Student: The target is the DUF302 domain-containing protein from Campylobacter: MFEHSKLAKEVNLEMRDTVVVAFGAPKAGTPLMQCEPSIALELPLKMVIYKDNDSKTVVAYRDIKDIAKSYGANCDEVVNKLSAAQSNFFKAITK

The starting nanobody, numbered sequentially, is: QVQLQESGGGLVQAGGSLRLSCAASGTIFSNYVMGWYRQAPGKEREFVATILTERIALYADSVKGRFTISRDNAKNTVYLQMNSLKPEDTAVYYCAVIDLGKGDLPFTPLYWGQGTQVTVSS

Structure prediction before any mutation:
Amino acid sequence: MFEHSKLAKEVNLEMRDTVVVAFGAPKAGTPLMQCEPSIALELPLKMVIYKDNDSKTVVAYRDIKDIAKSYGANCDEVVNKLSAAQSNFFKAITK
Amino acid sequence: QVQLQESGGGLVQAGGSLRLSCAASGTIFSNYVMGWYRQAPGKEREFVATILTERIALYADSVKGRFTISRDNAKNTVYLQMNSLKPEDTAVYYCAVIDLGKGDLPFTPLYWGQGTQVTVSS
């Protein structure tokens, strides 16, 4: 877990409350890396949680479909599965 | 090893409030976060809330706006303030330690408490 706002404070900089959490299952990530080894740089997948100007909690992440496209990875079945898992998790905690 | 002790459960009327507490003891690492799960009769254990930082928490949709998780770092204790309780909130509530270093969804717990019963009557 990276607490960006806490780290900023250690160098006397102000920013909104912000944390990055890494997540992922080996069952999902391994087939993707088998298909495109360089995508390991983007794993584990991450989400950022931060407070907006109204003190509301916002959750954001990059869809693995977009990441895989930028790497030219042709692993559509694994990518679509992982993208659906991201979406379901995100909907469960942000509604 | 981490031991978790819940308290604060009980019987309450619909629309009422309860405050659960969970004290943690043992070896606690910086990548550990605490949260609450619940299990209704005949159902699987489900995520309720977790606190990531002093100011950032995540909630299940079913409790968002009604439940508030908080923590006291000096006591290694987390709290769950449950307001506007509904009969659907009836369950055994479990305190949990989640190891963020393992990165599983939806934050797979490493340690569990014994549970405390919450019963909401209509």

Tutor: All structures and binding changes here are computed, reflecting how a model rates each variant's interface, and none is measured.

Student: What does L52A + A57L + D104R do? In CDR2, L52 rests on target I49 and A57 grazes target T57; in CDR3, D104 brushes target G24 and A25.

Tutor: It is predicted to be severely damaging. No reliable binding pose emerges, so lost hydrophobic contact at 52 is only one possible cause.

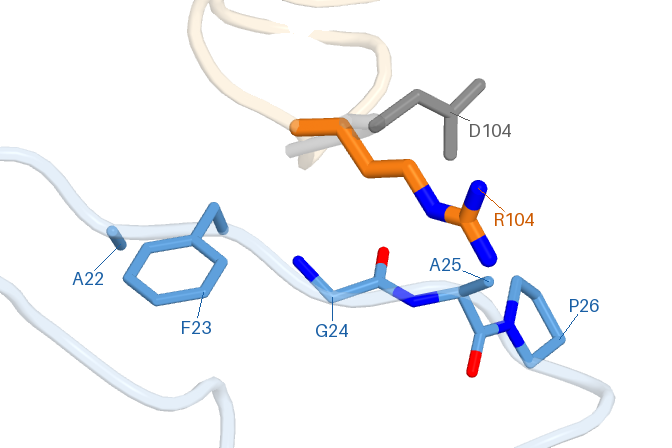
D104R overlaid on the earlier pose near target A22 to P26, with the old side chain gray, the new one orange and target residues blue. Only one of the repeated predictions is pictured each time, with dashes for its possible hydrogen bonds; the text counts only contacts that most of the models share.

Student: And R55M + Y59F + D104S? CDR2's R55 forms a salt bridge with target D17, Y59 skims target A92 and I93, and D104 lies by target G24 and A25.

Tutor: This is predicted to be damaging, so the starting design remains the incumbent. The pose is uncertain, though methionine could not preserve the salt bridge.

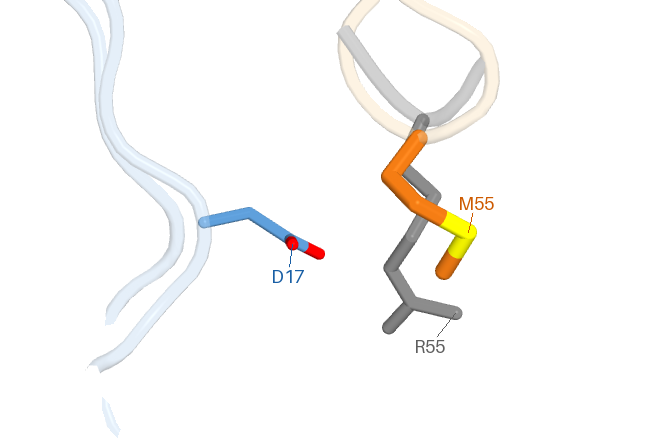
R55M beside target D17.

Student: What about P106A + F107N + T108L in CDR3? P106 and F107 lean on target F89, F107 also meets target M47, and T108 has no lasting contact.

Tutor: The variant is predicted to be advantageous and becomes the incumbent. The pose shifts: L108 now covers target F89, A106 hydrogen-bonds through its backbone to target N88, and N107 sits free. Framework Y37 and F47 engage the target's C-terminal end, so the gain may come from reseating the whole nanobody.

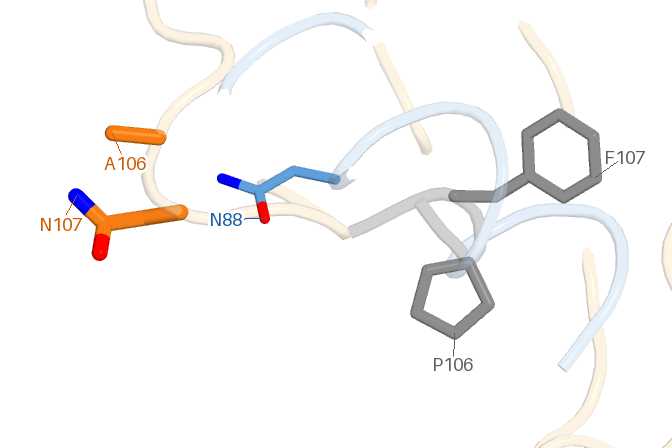
F107N and P106A near target N88, with the old binder overlaid on the new pose.

Student: Next is L58I + G101E + G103F. CDR2's L58 contacts target T57, V59 and I93; in CDR3, G101 has no steady partner and G103 just reaches target A25.

Tutor: These edits are predicted to be advantageous and are carried forward. F103 nestles against target F23, G24, A85 and F89, I58 meets target I93 and T94, and E101 makes only glancing contact. The ring plausibly fills hydrophobic space that glycine left empty, though no edit is isolated.

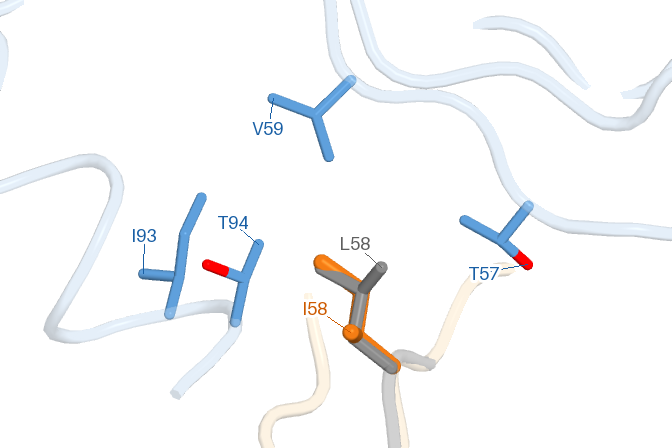
L58I among target T57, V59, I93 and T94.

Student: How does N31M + R55N + L105W fare? CDR1's N31 hydrogen-bonds to the backbone of target A22, R55 pairs with target D17, and CDR3's L105 lies on target A28, V78, K81 and L82.

Tutor: It is predicted to be damaging. W105 keeps target A28 and L82 and bonds to the A28 backbone, but M31 disengages and N55 only grazes target D17. Losing the hydrogen bond at 31 and the salt bridge probably outweighs anything tryptophan adds.

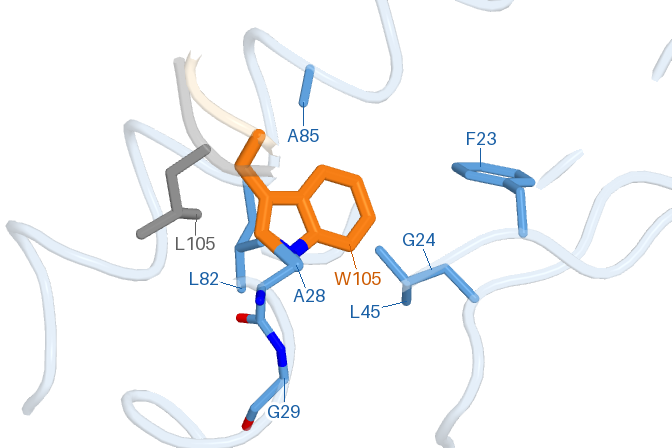
L105W with target F23, A28, L45, L82 and A85.

Student: Consider N31L + A57Q + I58L. N31 bonds to target A22, A57's backbone bonds to target T57, and I58 touches target I93 and T94.

Tutor: This combination is also predicted to be damaging. Q57 retains the backbone bond and L58 regains its earlier contacts, but L31 cannot replace asparagine's polar side chain. Binder F103 also leaves target F89, so the cost may be spread out.

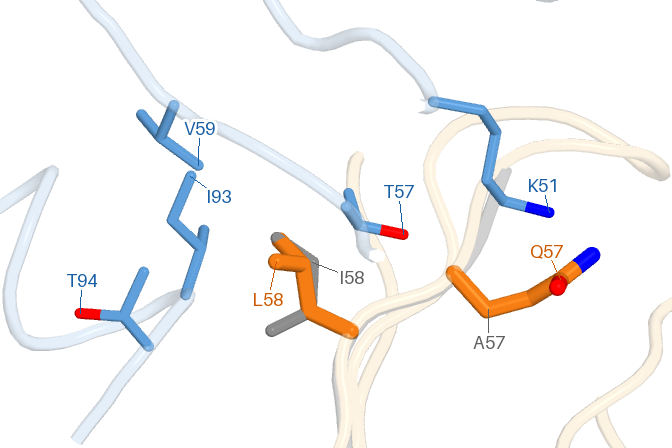
I58L and A57Q near target K51, T57, V59, I93 and T94.

Student: What of I56R + F103L? CDR2's I56 sits against target D17, T18, V19 and I49, while F103 contacts target F23, G24, A85 and F89.

Tutor: The pair is predicted to be heavily damaging. R56 forms a salt bridge with target D17 but approaches the like charge of target K51, and binder R55 loses its packing on D17. L103 keeps only target F23. Charge crowding and a poorly filled hydrophobic patch could both contribute.

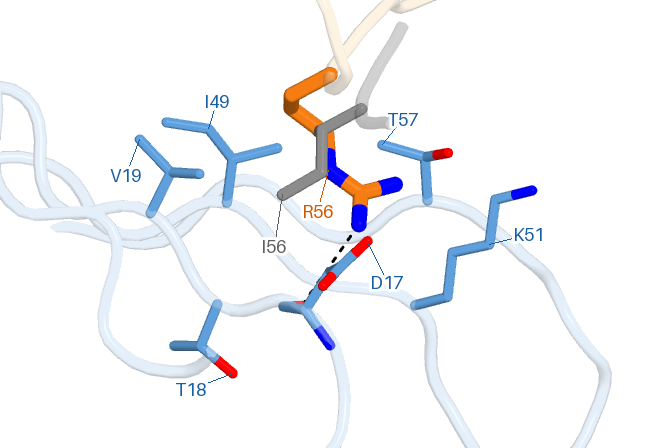
I56R with target D17, T18, V19, I49 and K51.

Student: And N31S + R55I + I56Y? N31 bonds to target A22, R55 pairs with target D17, and I56 covers target D17 to V19 and I49.

Tutor: That is predicted to be very damaging. Y56 gains hydrogen bonds to target S5 and T18 but leaves I49, S31 loses its partner, and I55 cannot form a salt bridge. The new bonds apparently fail to repay those losses.

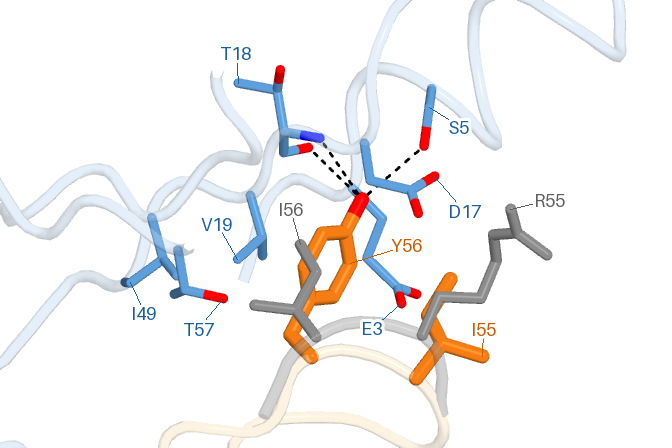
I56Y and R55I near target S5, D17, T18, V19 and I49.

Student: Then L52E + R55K + L105V? L52 touches target I49, R55 pairs with target D17, and L105 lies on target A28, V78, K81 and L82.

Tutor: It is predicted to be severely damaging, with no dependable pose. Lysine keeps the positive charge, so I suspect the glutamate facing hydrophobic target I49, but there are no contacts to confirm it.

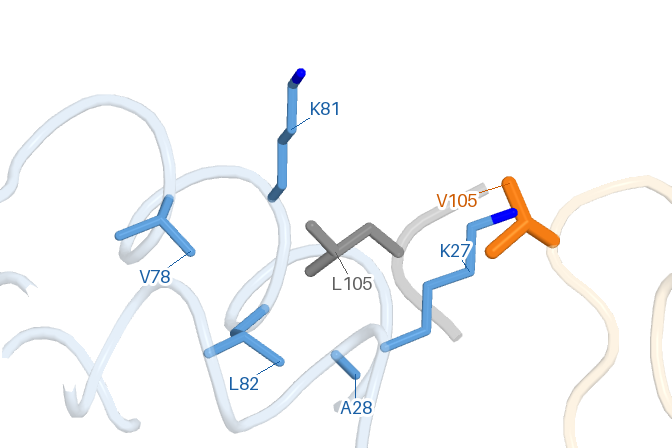
L105V overlaid on the earlier pose beside target K27, A28, V78, K81 and L82.

Student: What happens with E101G + K102N + L105P in CDR3? E101 and K102 brush target G24 and A25, and L105 has those same contacts.

Tutor: The edits are predicted to be tolerated, with essentially no change, and the incumbent stays. G101 and N102 remain peripheral, while P105 keeps target A28 and K81 but loses V78 and L82. These side chains seem to contribute little.

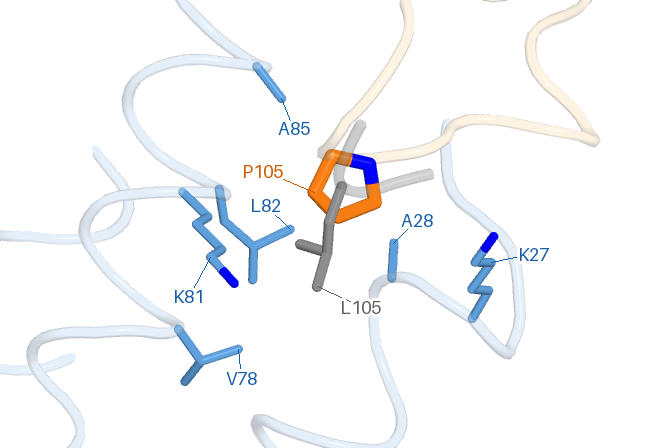
L105P with target A28, V78, K81 and L82.

Student: And L52F + K102N? L52 rests on target I49, and K102 skims target G24 and A25.

Tutor: This variant is predicted to be advantageous and is the new incumbent. F52 spreads across target M1, V21, I49 and I93, while N102 stays marginal. Broader hydrophobic coverage by the ring is the likelier explanation, although the edits come together.

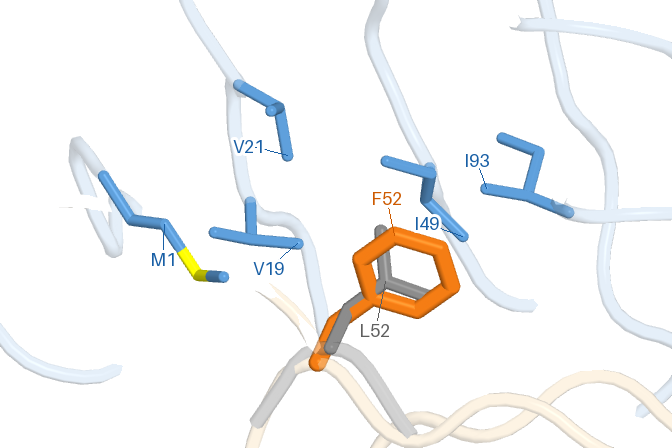
L52F among target M1, V19, V21, I49 and I93.

Student: What about N107S + P109A + L110K? None of these CDR3 residues touches the target consistently.

Tutor: The set is predicted to be advantageous, and it is kept. The new residues make no steady contact either, so the effect looks indirect. Binder N102 and F103 gain backbone bonds to target G24, and binder I98 reaches target I93, although N31 loses its bond. Removing a proline may let the loop settle differently.

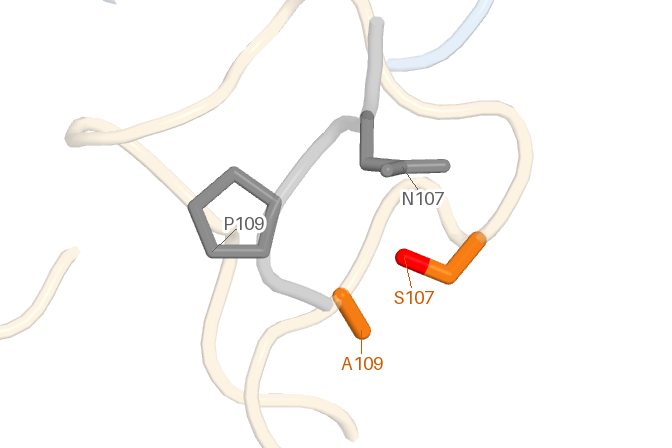
N107S and P109A, with the old binder overlaid on the new pose and no target residue close enough to draw.

Student: Next, L100W + E101T + D104Y in CDR3. L100 contacts target V21, F23 and F89 and bonds to the G24 backbone; E101 grazes target G24 to P26, and D104 touches target A25.

Tutor: It is predicted to be strongly damaging. W100 trades target V21 for A22, T101 stays peripheral, and Y104 reaches target K27, A28 and L82. Binder N102 and F103 lose their bonds to target G24, suggesting that the bulky rings displace the loop.

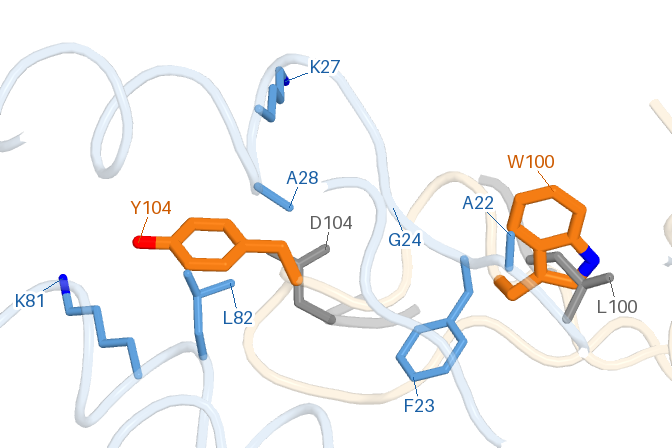
L100W and D104Y near target A22, F23, G24, K27, A28 and L82.

Student: How about S30A + T50V + F103Y? CDR1's S30 is free, and CDR2's T50 hydrogen-bonds to the backbone of target I93. F103 now sits among target F23, G24, A25, L45, L82, A85, Q86 and F89.

Tutor: Despite their modest size, these edits are predicted to be very damaging. A30 grazes target M1, and V50 lacks the hydroxyl for its bond. Y103 bonds to the backbone of target F23 and G24 but leaves L45, A85, Q86 and F89, perhaps because its hydroxyl suits that hydrophobic pocket poorly.

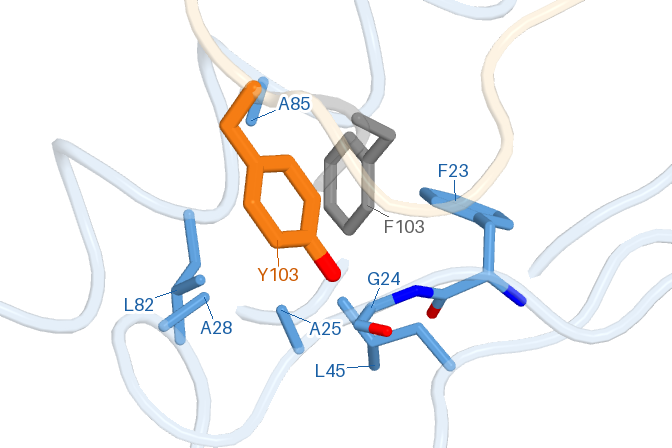
F103Y with target F23, G24, A28, L45, L82 and A85.

Student: And T53Q + N102S? CDR2's T53 touches target E3 and V19, and N102's backbone bonds to target G24.

Tutor: The pair is predicted to be heavily damaging. Q53 exchanges target V19 for M1, S102 disengages, and binder I98 loses target F89 and I93. Serine has the same backbone atoms as asparagine, so the lost bond hints at a shifted loop, but either edit could be responsible.

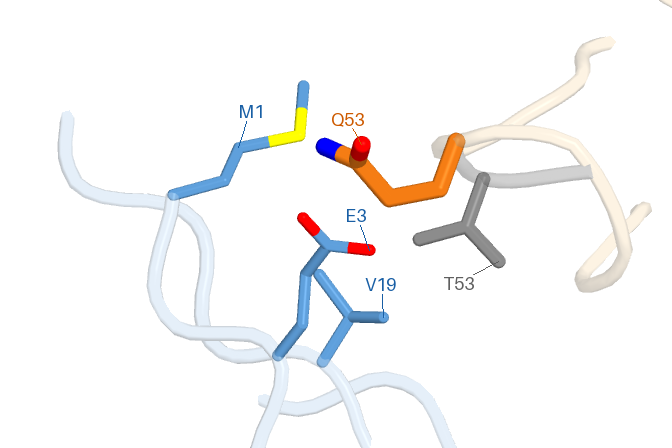
T53Q beside target M1, E3 and V19.

Student: What does F52L + E101G + F103M do? F52 contacts target I49 and I93, E101 brushes target G24 to P26, and F103 fills the pocket by target F23 and F89.

Tutor: This is predicted to be strongly damaging. L52 keeps only target I49, M103 only target F23 and A85, and G101 stays peripheral. E101G appeared in a tolerated variant, so the missing rings are the likelier cause.

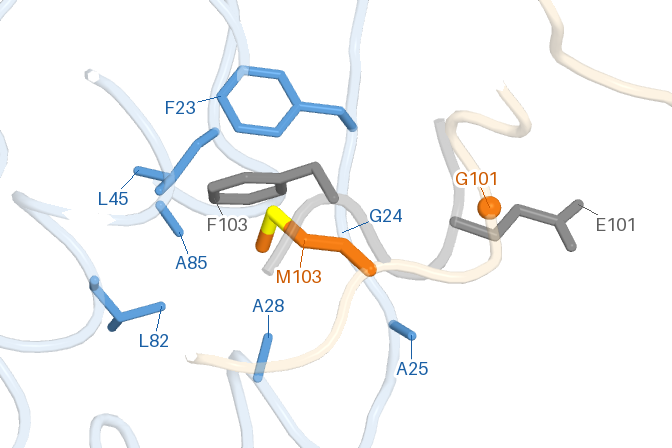
F103M and E101G near target F23, G24, A25, L45, L82 and A85.

Student: Which design is best overall?

Tutor: The incumbent formed by N107S + P109A + L110K, whose modelled interface is confident and far better than the start's: QVQLQESGGGLVQAGGSLRLSCAASGTIFSNYVMGWYRQAPGKEREFVATIFTERIAIYADSVKGRFTISRDNAKNTVYLQMNSLKPEDTAVYYCAVIDLENFDLASLAKYWGQGTQVTVSS

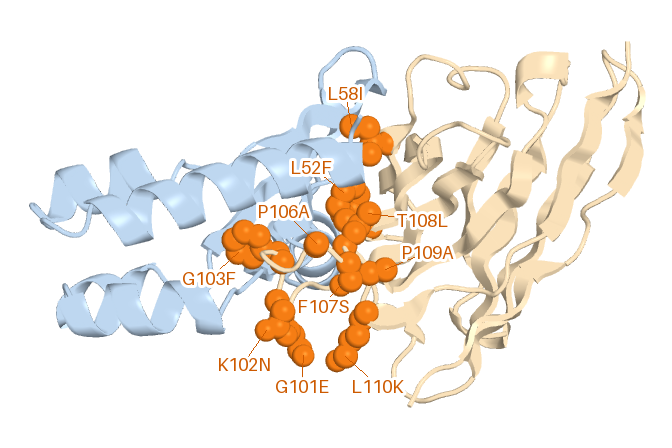
The final complex, with the target pale blue, the binder pale orange and side chains that differ from the start as orange spheres.

Student: So what does this target want from a binder?

Tutor: The predictions favor hydrophobic coverage edged by polar contacts, though grouped edits leave individual credit uncertain. They favor phenylalanine at binder 103, between target F23, L45 and F89, and at 52, against target I49 and I93. Aliphatic I56, I98, L100 and L108 complete that surface, while framework Y37 and F47 hold the target's C-terminal end. At the edges, they favor R55 for target D17, small T53 beside target V19, T50's hydroxyl for target I93, and a CDR3 backbone able to bond with target G24.

Binder positions 101 and 105 appear more forgiving. The predictions argue against charge at 52 or 56, smaller side chains at 52 or 103, a hydroxyl on ring 103, and bulky rings at 100 and 104 together.